Fitting a minibinder to an archaeal NTP transferase domain

A phenylalanine sits on a loop of our target, an archaeal MobA-like NTP transferase domain-containing protein, offering its greasy ring to a partner. The site also holds two tryptophans, with lysines and acidic residues at its edges. Our binder has 81 residues and meets this surface with two helices. The structures here are computer models, so every effect on binding is a prediction, not a measurement.

Target sequence: MISMTTALIFAGGKSTRMGEDKSQMFGGVNRIIKQCKLSSVTRIITLCGDKSRMKMFDGEVWPDPEFCNSLVELVAWSINQIDDDVILIPCDAFNLQSTGIDALIQQGNCVPVDQQQQRQPLMARITNRSLINWDGGTINQLFSRFSNYQNSDLASQFANFNQNSDLSSHQ

Starting binder: MSPEEEFEEQVREAYERFRENLRQLFIMLLDVLDEEPEDEEELEIKELELEMIKPLGKHAVIRYARRLEEAIEAYEEAKAQ

Co-folded model of the target and the binder:
Amino acid sequence: MISMTTALIFAGGKSTRMGEDKSQMFGGVNRIIKQCKLSSVTRIITLCGDKSRMKMFDGEVWPDPEFCNSLVELVAWSINQIDDDVILIPCDAFNLQSTGIDALIQQGNCVPVDQQQQRQPLMARITNRSLINWDGGTINQLFSRFSNYQNSDLASQFANFNQNSDLSSHQ
Amino acid sequence: MSPEEEFEEQVREAYERFRENLRQLFIMLLDVLDEEPEDEEELEIKELELEMIKPLGKHAVIRYARRLEEAIEAYEEAKAQ
Repeated sequence: MISMTTALIFAGGKSTRMGEDKSQMFGGVNRIIKQCKLSSVTRIITLCGDKSRMKMFDGEVWPDPEFCNSLVELVAWSINQIDDDVILIPCDAFNLQSTGIDALIQQGNCVPVDQQQQRQPLMARITNRSLINWDGGTINQLFSRFSNYQNSDLASQFANFNQNSDLSSHQ
Repeated sequence: MSPEEEFEEQVREAYERFRENLRQLFIMLLDVLDEEPEDEEELEIKELELEMIKPLGKHAVIRYARRLEEAIEAYEEAKAQ
């Protein structure tokens, strides 16, 4: 009856235009791993992109398989490797803390919204895979049937890199 | 869909997922084994990749077995109604 939750942290891809790797910004993925350890998450897997990055992160690290040609393929593949319930975490979740993670874990299938009411599908909570749109060509489409999780007290934790325009010319 | 048709579909889907998981695992394994490491760092990375791949095969078998058990249980519950 007690449900186990695996966190999947997506740490591939980086912006070289800024000279910085998103997985290393603001404490990086290792900060997110620490927040997961402080939460009810029972397993933490970091998808590190290229295999040369496997030593950059603490704990259990998987390279992205070469047969995954897009982020949506990687997300779908990784979910299929996990029997537990899942929470997705992007590496640019710079404000995410254990309290936001725990709040999402208490939910069924959902996608949190940020302070601007924008859905953050790379922070999806997954408890029932039957509602995943496996034929979706984008991350947003994968979880289009998931309800929104709105919590104004926690919404700042669900911000992503694209909402901090002072940090980047990310286009 | 009848309980029998639902059971047959669940069994077929479980097998297809298992077969695809194994195919993907063999691709990953072949990719790791395809090149000789150039130095100790590349060797260490290959060892890490093999350690990641190793349990995925076991887990694929376990997931297959659990999906079959779930399909059987769902069928038995539908039959009891």

The binder's first helix lays Gln24, Ile27 and Met28 against that ring, the target's Phe67. Its second helix runs past the target's Lys55, Lys51, Met54 and Trp62 toward Asn80 and Asp83. Each mutant is built from, and compared with, the best design so far, the incumbent. Edited residues always belong to the binder, and the residues they touch belong to the target.

We begin with Asp34 to Ser and Met52 to Val. Asp34 has no lasting contact, while Met52, on the second helix, rests on Trp62 and Pro63. The mutant is superior by the score and becomes the incumbent. Ser34 stays free, Val52 keeps both partners, and the binder's Leu56 now reaches Trp77. A shorter hydrophobic side chain may let the helix settle closer, though either edit could be responsible.

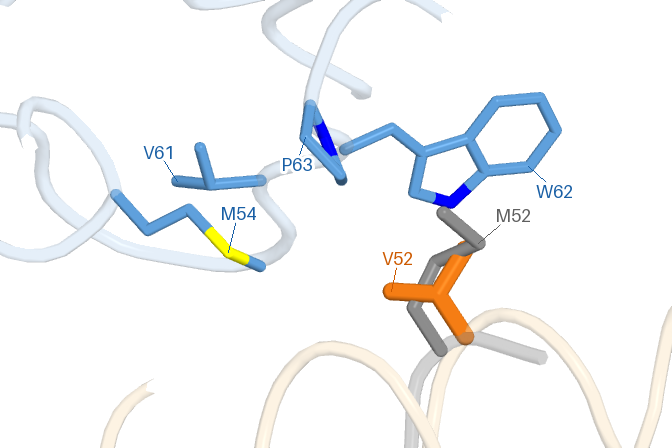
Met52 to Val beside the target's Trp62 and Pro63, with the old side chain gray, the new one orange and target residues blue. Dashes in these pictures mark polar contacts in a single prediction; the discussion ignores those that don't recur across predictions.

Next come Gln24 to Lys and Met28 to Ile. Both old residues touch Phe67, and Met28 also meets Pro65 and Trp77. The result is far inferior by the score, and the binder cannot be placed reliably. A new charge and a stiff, branched side chain may fit poorly among these rings.

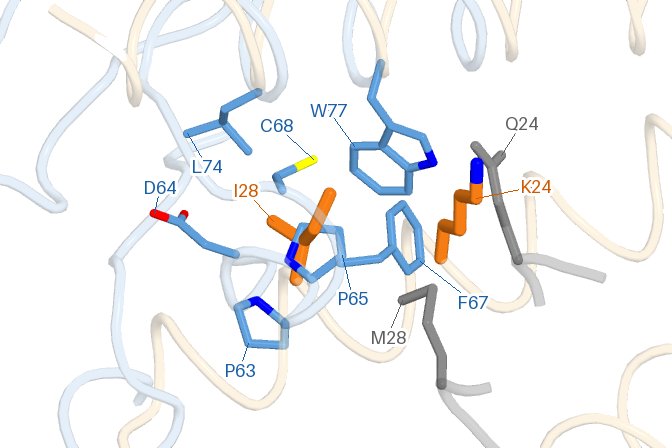
Gln24 to Lys and Met28 to Ile, overlaid on the earlier pose near the target's Pro65, Phe67 and Trp77.

Met28 to Leu edits the same Phe67 contact, paired with Val52 to Trp over Trp62 and Pro63. By the score this is far inferior, with no trustworthy binding arrangement. Tryptophan may be too bulky for valine's spot, but the leucine is also suspect.

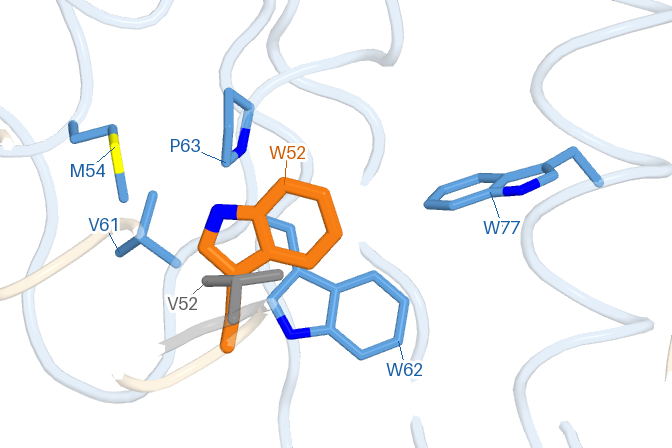
Val52 to Trp near the target's Met54, Trp62 and Pro63.

Asn21, which grazes Gln81, changes to Ala, and Glu49, which leans on Lys51, changes to Asp. The mutant proves far inferior, and its placement is uncertain. Aspartate keeps the charge but may lack the length to lie along the lysine.

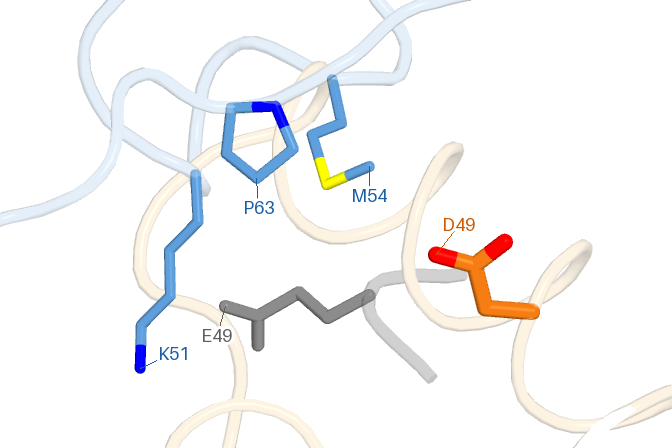
Glu49 to Asp, overlaid on the earlier pose near the target's Lys51 and Met54.

Glu44 to Pro and Arg66 to Lys alter second-helix residues that form salt bridges with Lys55 and Asp83, respectively. The score rates the pair far inferior, and no convincing complex emerges. Proline removes the charge and tends to break helices, which makes it the likelier cause.

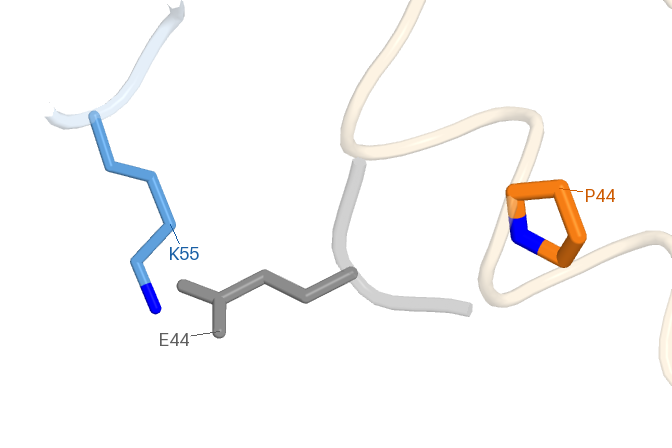
Glu44 to Pro, overlaid on the earlier pose beside the target's Lys55.

Asn21 to Tyr, at the fringe by Gln81, comes with Arg63 to Ser. The arginine hydrogen-bonds to the backbone of Asn80 and pairs with Asp83. This mutant is far inferior too. The binder shifts: Ser63 holds nothing steadily, Tyr21 finds Phe26, and the binder's Met28 leaves Pro65 and Trp77. Losing the arginine plausibly frees an anchor.

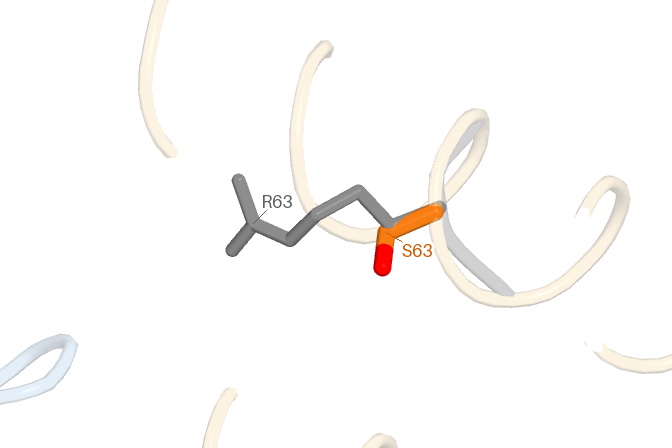
Arg63 to Ser, with the old binder overlaid on the new pose and no target residue near enough to draw.

Arg63 to Ser, at that Asn80 and Asp83 contact, now joins Val52 to Glu, over Trp62 and Pro63. The outcome is far inferior by the score, with no dependable pose. Besides giving up the arginine, it puts a charge against a hydrophobic patch, which is usually costly.

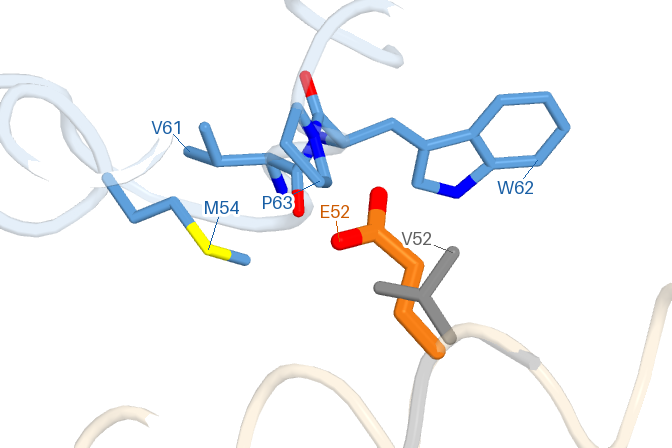
Val52 to Glu, overlaid on the earlier pose near the target's Trp62 and Pro63.

Asn21 to Tyr, near Gln81, is then combined with Ile45 to Val, which lies against Lys51. The mutant comes out far inferior. Yet Val45 still touches Lys51, Tyr21 brushes Asn80 and Gln81, and the binder's Glu41 and Glu49 gain salt bridges to Lys55 and Lys51. The contacts do not explain the drop.

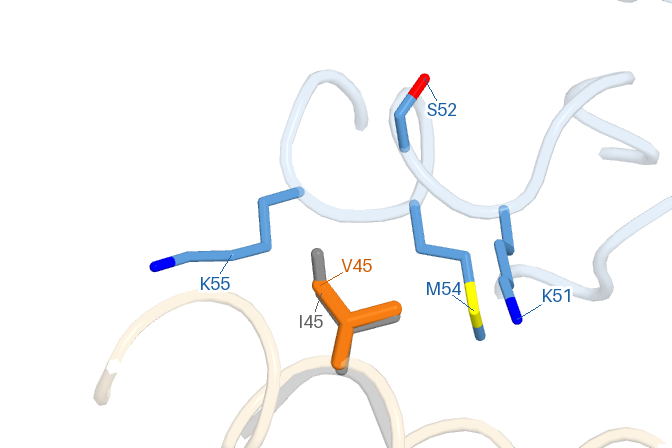
Ile45 to Val near the target's Lys51, Met54 and Lys55.

Leu30 to Glu changes a first-helix residue with no regular partner, while Glu49 to Gln removes a charge beside Lys51. Superior by the score, this mutant takes over as the incumbent, carrying both edits forward with Ser34 and Val52. Glu30 stays clear and Gln49 still rests on Lys51, whose salt bridge passes from the binder's Glu35 to its Asp31. The binder's Met28 loses Pro65 and Trp77. The rearranged charges may help, or glutamate may suit an exposed position better than leucine.

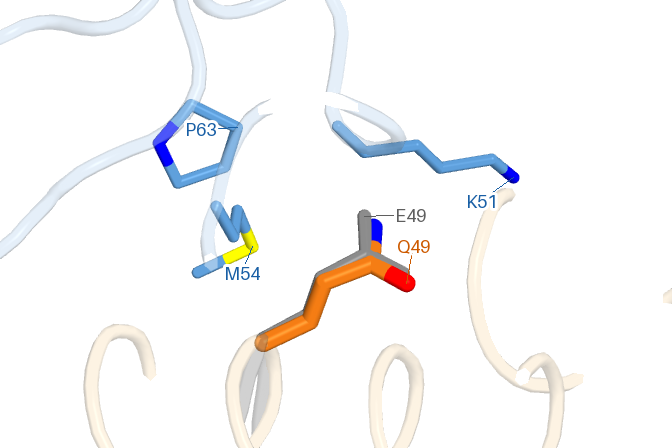
Glu49 to Gln near the target's Lys51 and Met54.

Now Gln24 goes to Asp and Asp31 to Gln. Gln24 touches Phe67 and hydrogen-bonds to Trp77, while Asp31 pairs with Lys51 but sits near the like-charged Glu66. The score finds this inferior. Asp24 keeps Phe67 without the hydrogen bond, and Gln31 lies against Glu66, leaving Lys51 to the binder's Glu35. Easing the repulsion may not repay those combined losses.

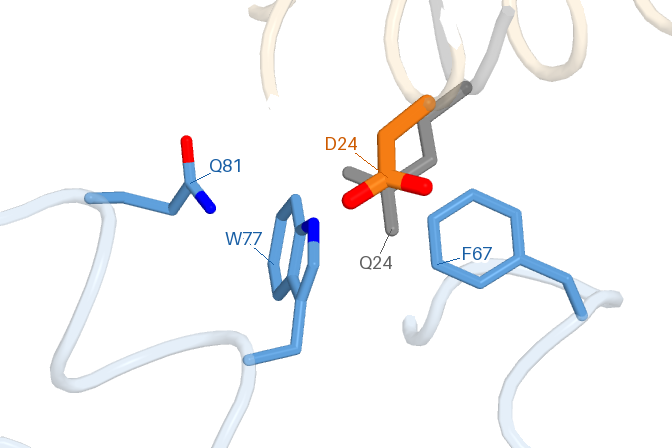
Gln24 to Asp near the target's Phe67 and Trp77.

Arg12 to Gln and Asn21 to Gln change first-helix residues that have no persistent contact in the incumbent. The mutant is inferior. Gln12 stays free and Gln21 hydrogen-bonds to Gln81, but the binder's Arg66 loses Asp83, possibly a poor trade.

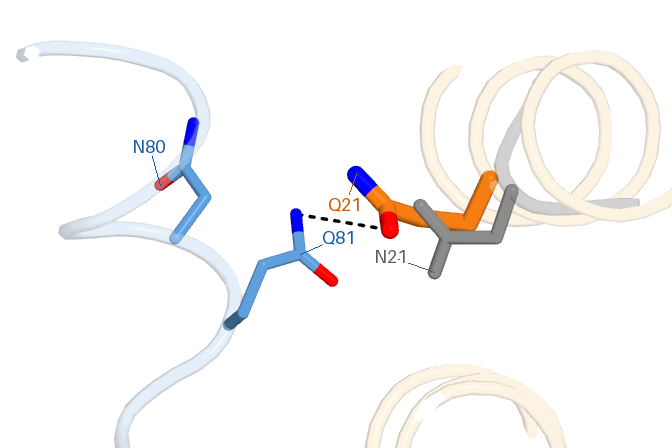
Asn21 to Gln near the target's Asn80 and Gln81.

Asp31 to Gln, between Lys51 and Glu66, returns with Lys54 to Glu, a second-helix position without a stable partner. By the score, the pair is far inferior. Gln31 meets Glu66, Glu54 stays free, and the binder's Arg66 again lets go of Asp83. The charge reversal might unsettle the binder itself, though the contacts cannot show that.

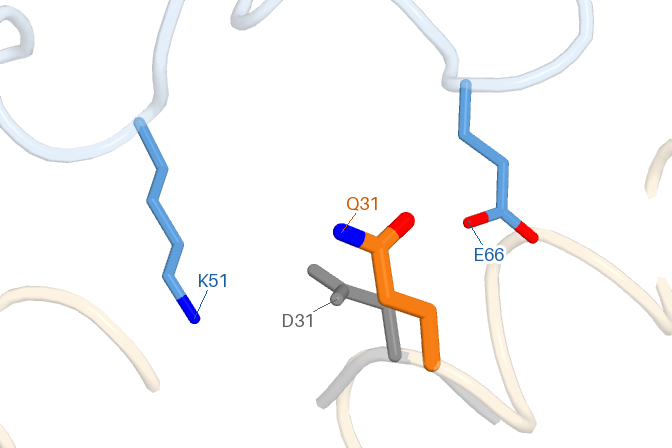
Asp31 to Gln between the target's Lys51 and Glu66.

The same Asp31 to Gln, at the Lys51 salt bridge, is paired with Asn21 to Gln, at an unengaged position. The score is about level with the incumbent's, and neither edit is kept. Gln21 skims Asn80 and Gln81, Gln31 meets Glu66, and the binder's Glu35 takes over Lys51. Asp31 thus looks replaceable, which casts suspicion on Lys54 to Glu in the previous mutant.

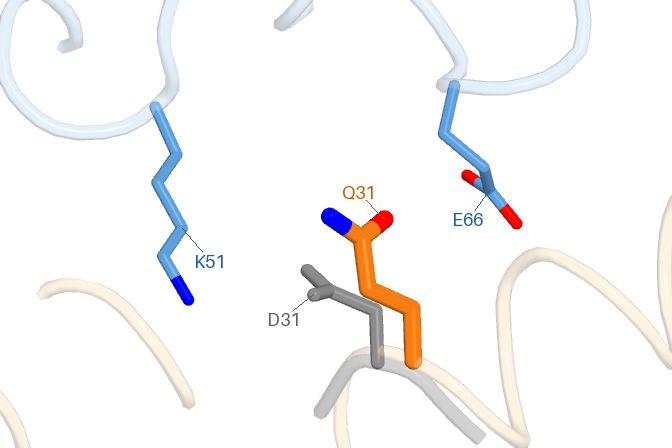
Asp31 to Gln with the target's Lys51 and Glu66.

Arg19 to Met and Asn21 to Gln both replace residues that stay off the target. This mutant is inferior by the score. Met19 remains free, and once more Gln21 bonds to Gln81 while the binder's Arg66 loses Asp83. The two polar contacts may compete, although both mutants that show this trade also remove a first-helix arginine.

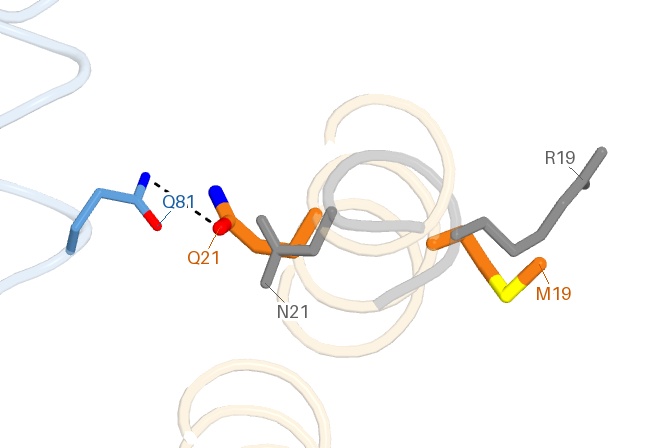
Asn21 to Gln and Arg19 to Met, with the target's Gln81.

Asn21 to Gln, at the free position, next accompanies Gln24 to Asp, at the Phe67 and Trp77 contact. The score is essentially unchanged, so the incumbent stays. Gln21 only grazes Gln81, and Asp24 keeps both the ring contact and the hydrogen bond, which may be why it is tolerated here.

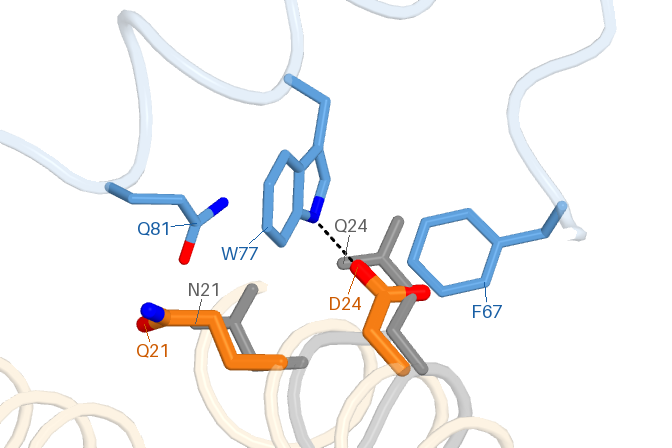
Gln24 to Asp and Asn21 to Gln near the target's Phe67, Trp77 and Gln81.

Met28 to Leu alters a Phe67 contact, and His59 to Ile replaces a second-helix residue that touches Gln81 and hydrogen-bonds to Asp83. The mutant is far inferior. Leu28 meets Pro65 instead of Phe67, Ile59 hardly reaches Gln81, and the binder's Leu56 loses Gln81. Both helices appear to loosen their hold, and isoleucine's side chain cannot hydrogen-bond.

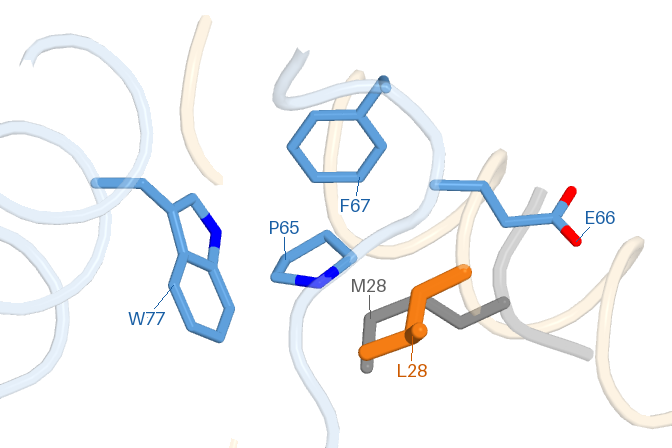
Met28 to Leu near the target's Pro65, Phe67 and Trp77.

Ile45, against Lys51, changes to Gln, and His59, against Gln81 and Asp83, changes to Tyr. The score puts this far inferior, and the model cannot settle on a pose. Glutamine may cover the lysine's carbon chain poorly, or tyrosine may crowd histidine's space.

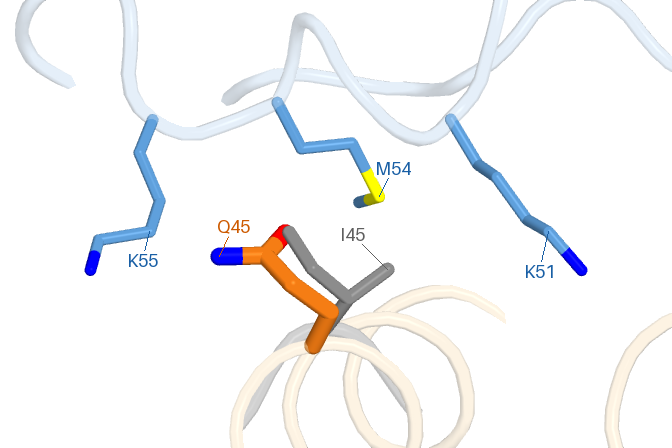
Ile45 to Gln, overlaid on the earlier pose near the target's Lys51, Met54 and Lys55.

Gln24 to Asp, at Phe67 and Trp77, is joined by Val52 to Met, which restores the original residue over Trp62. The result is inferior by the score. Asp24 touches both rings without the hydrogen bond, and Met52 keeps Trp62, but the binder's Leu56 loses Trp77 and Gln81. That fits the idea that a longer side chain holds the helix away, though Asp24 may share the cost.

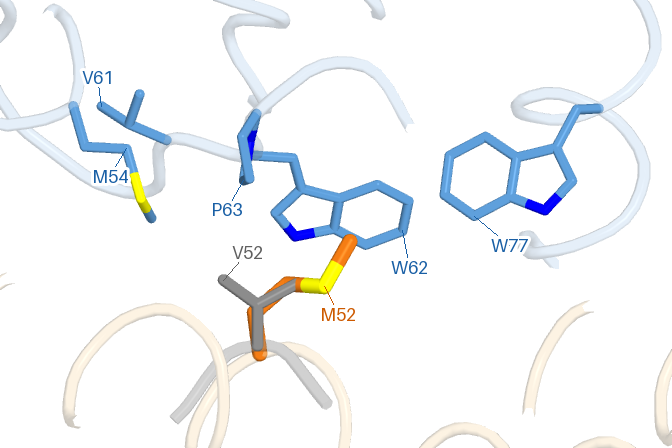
Val52 to Met near the target's Trp62, Pro63 and Trp77.

The best design overall carries Leu30 to Glu, Asp34 to Ser, Glu49 to Gln and Met52 to Val. It is far superior to the start by the score, and its predicted interface is confident.

Final binder: MSPEEEFEEQVREAYERFRENLRQLFIMLEDVLSEEPEDEEELEIKELQLEVIKPLGKHAVIRYARRLEEAIEAYEEAKAQ

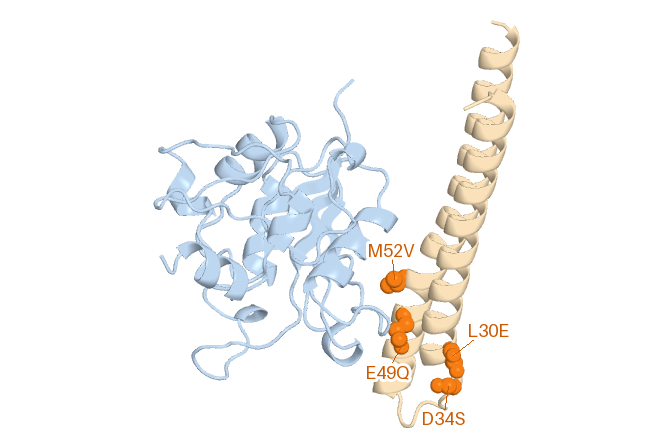
The final complex, with the target pale blue, the binder pale orange and the side chains that differ from the start as orange spheres.

What does this target want? Since edits came in pairs, the lessons are inferences. Around the target's Phe67, the predictions favor a flexible Met28 and a hydrophobic Ile27 on the binder, with a residue at 24 that can hydrogen-bond to Trp77. Over the target's Met54 and Trp62, they favor the binder's Leu48, a compact Val52, and a Leu56 that also reaches Trp77.

At the polar edges, the predictions favor the binder's Glu44 opposite Lys55, Ile45 and Gln49 along Lys51, and an acid at 31 or 35 to pair with that lysine. The binder's His59, Arg63 and Arg66 supply hydrogen bonding and positive charge around Asp83. They disfavor bulk or charge at binder position 52, branched replacements for Met28, tyrosine at 21, proline at 44, and giving up His59 or Arg63.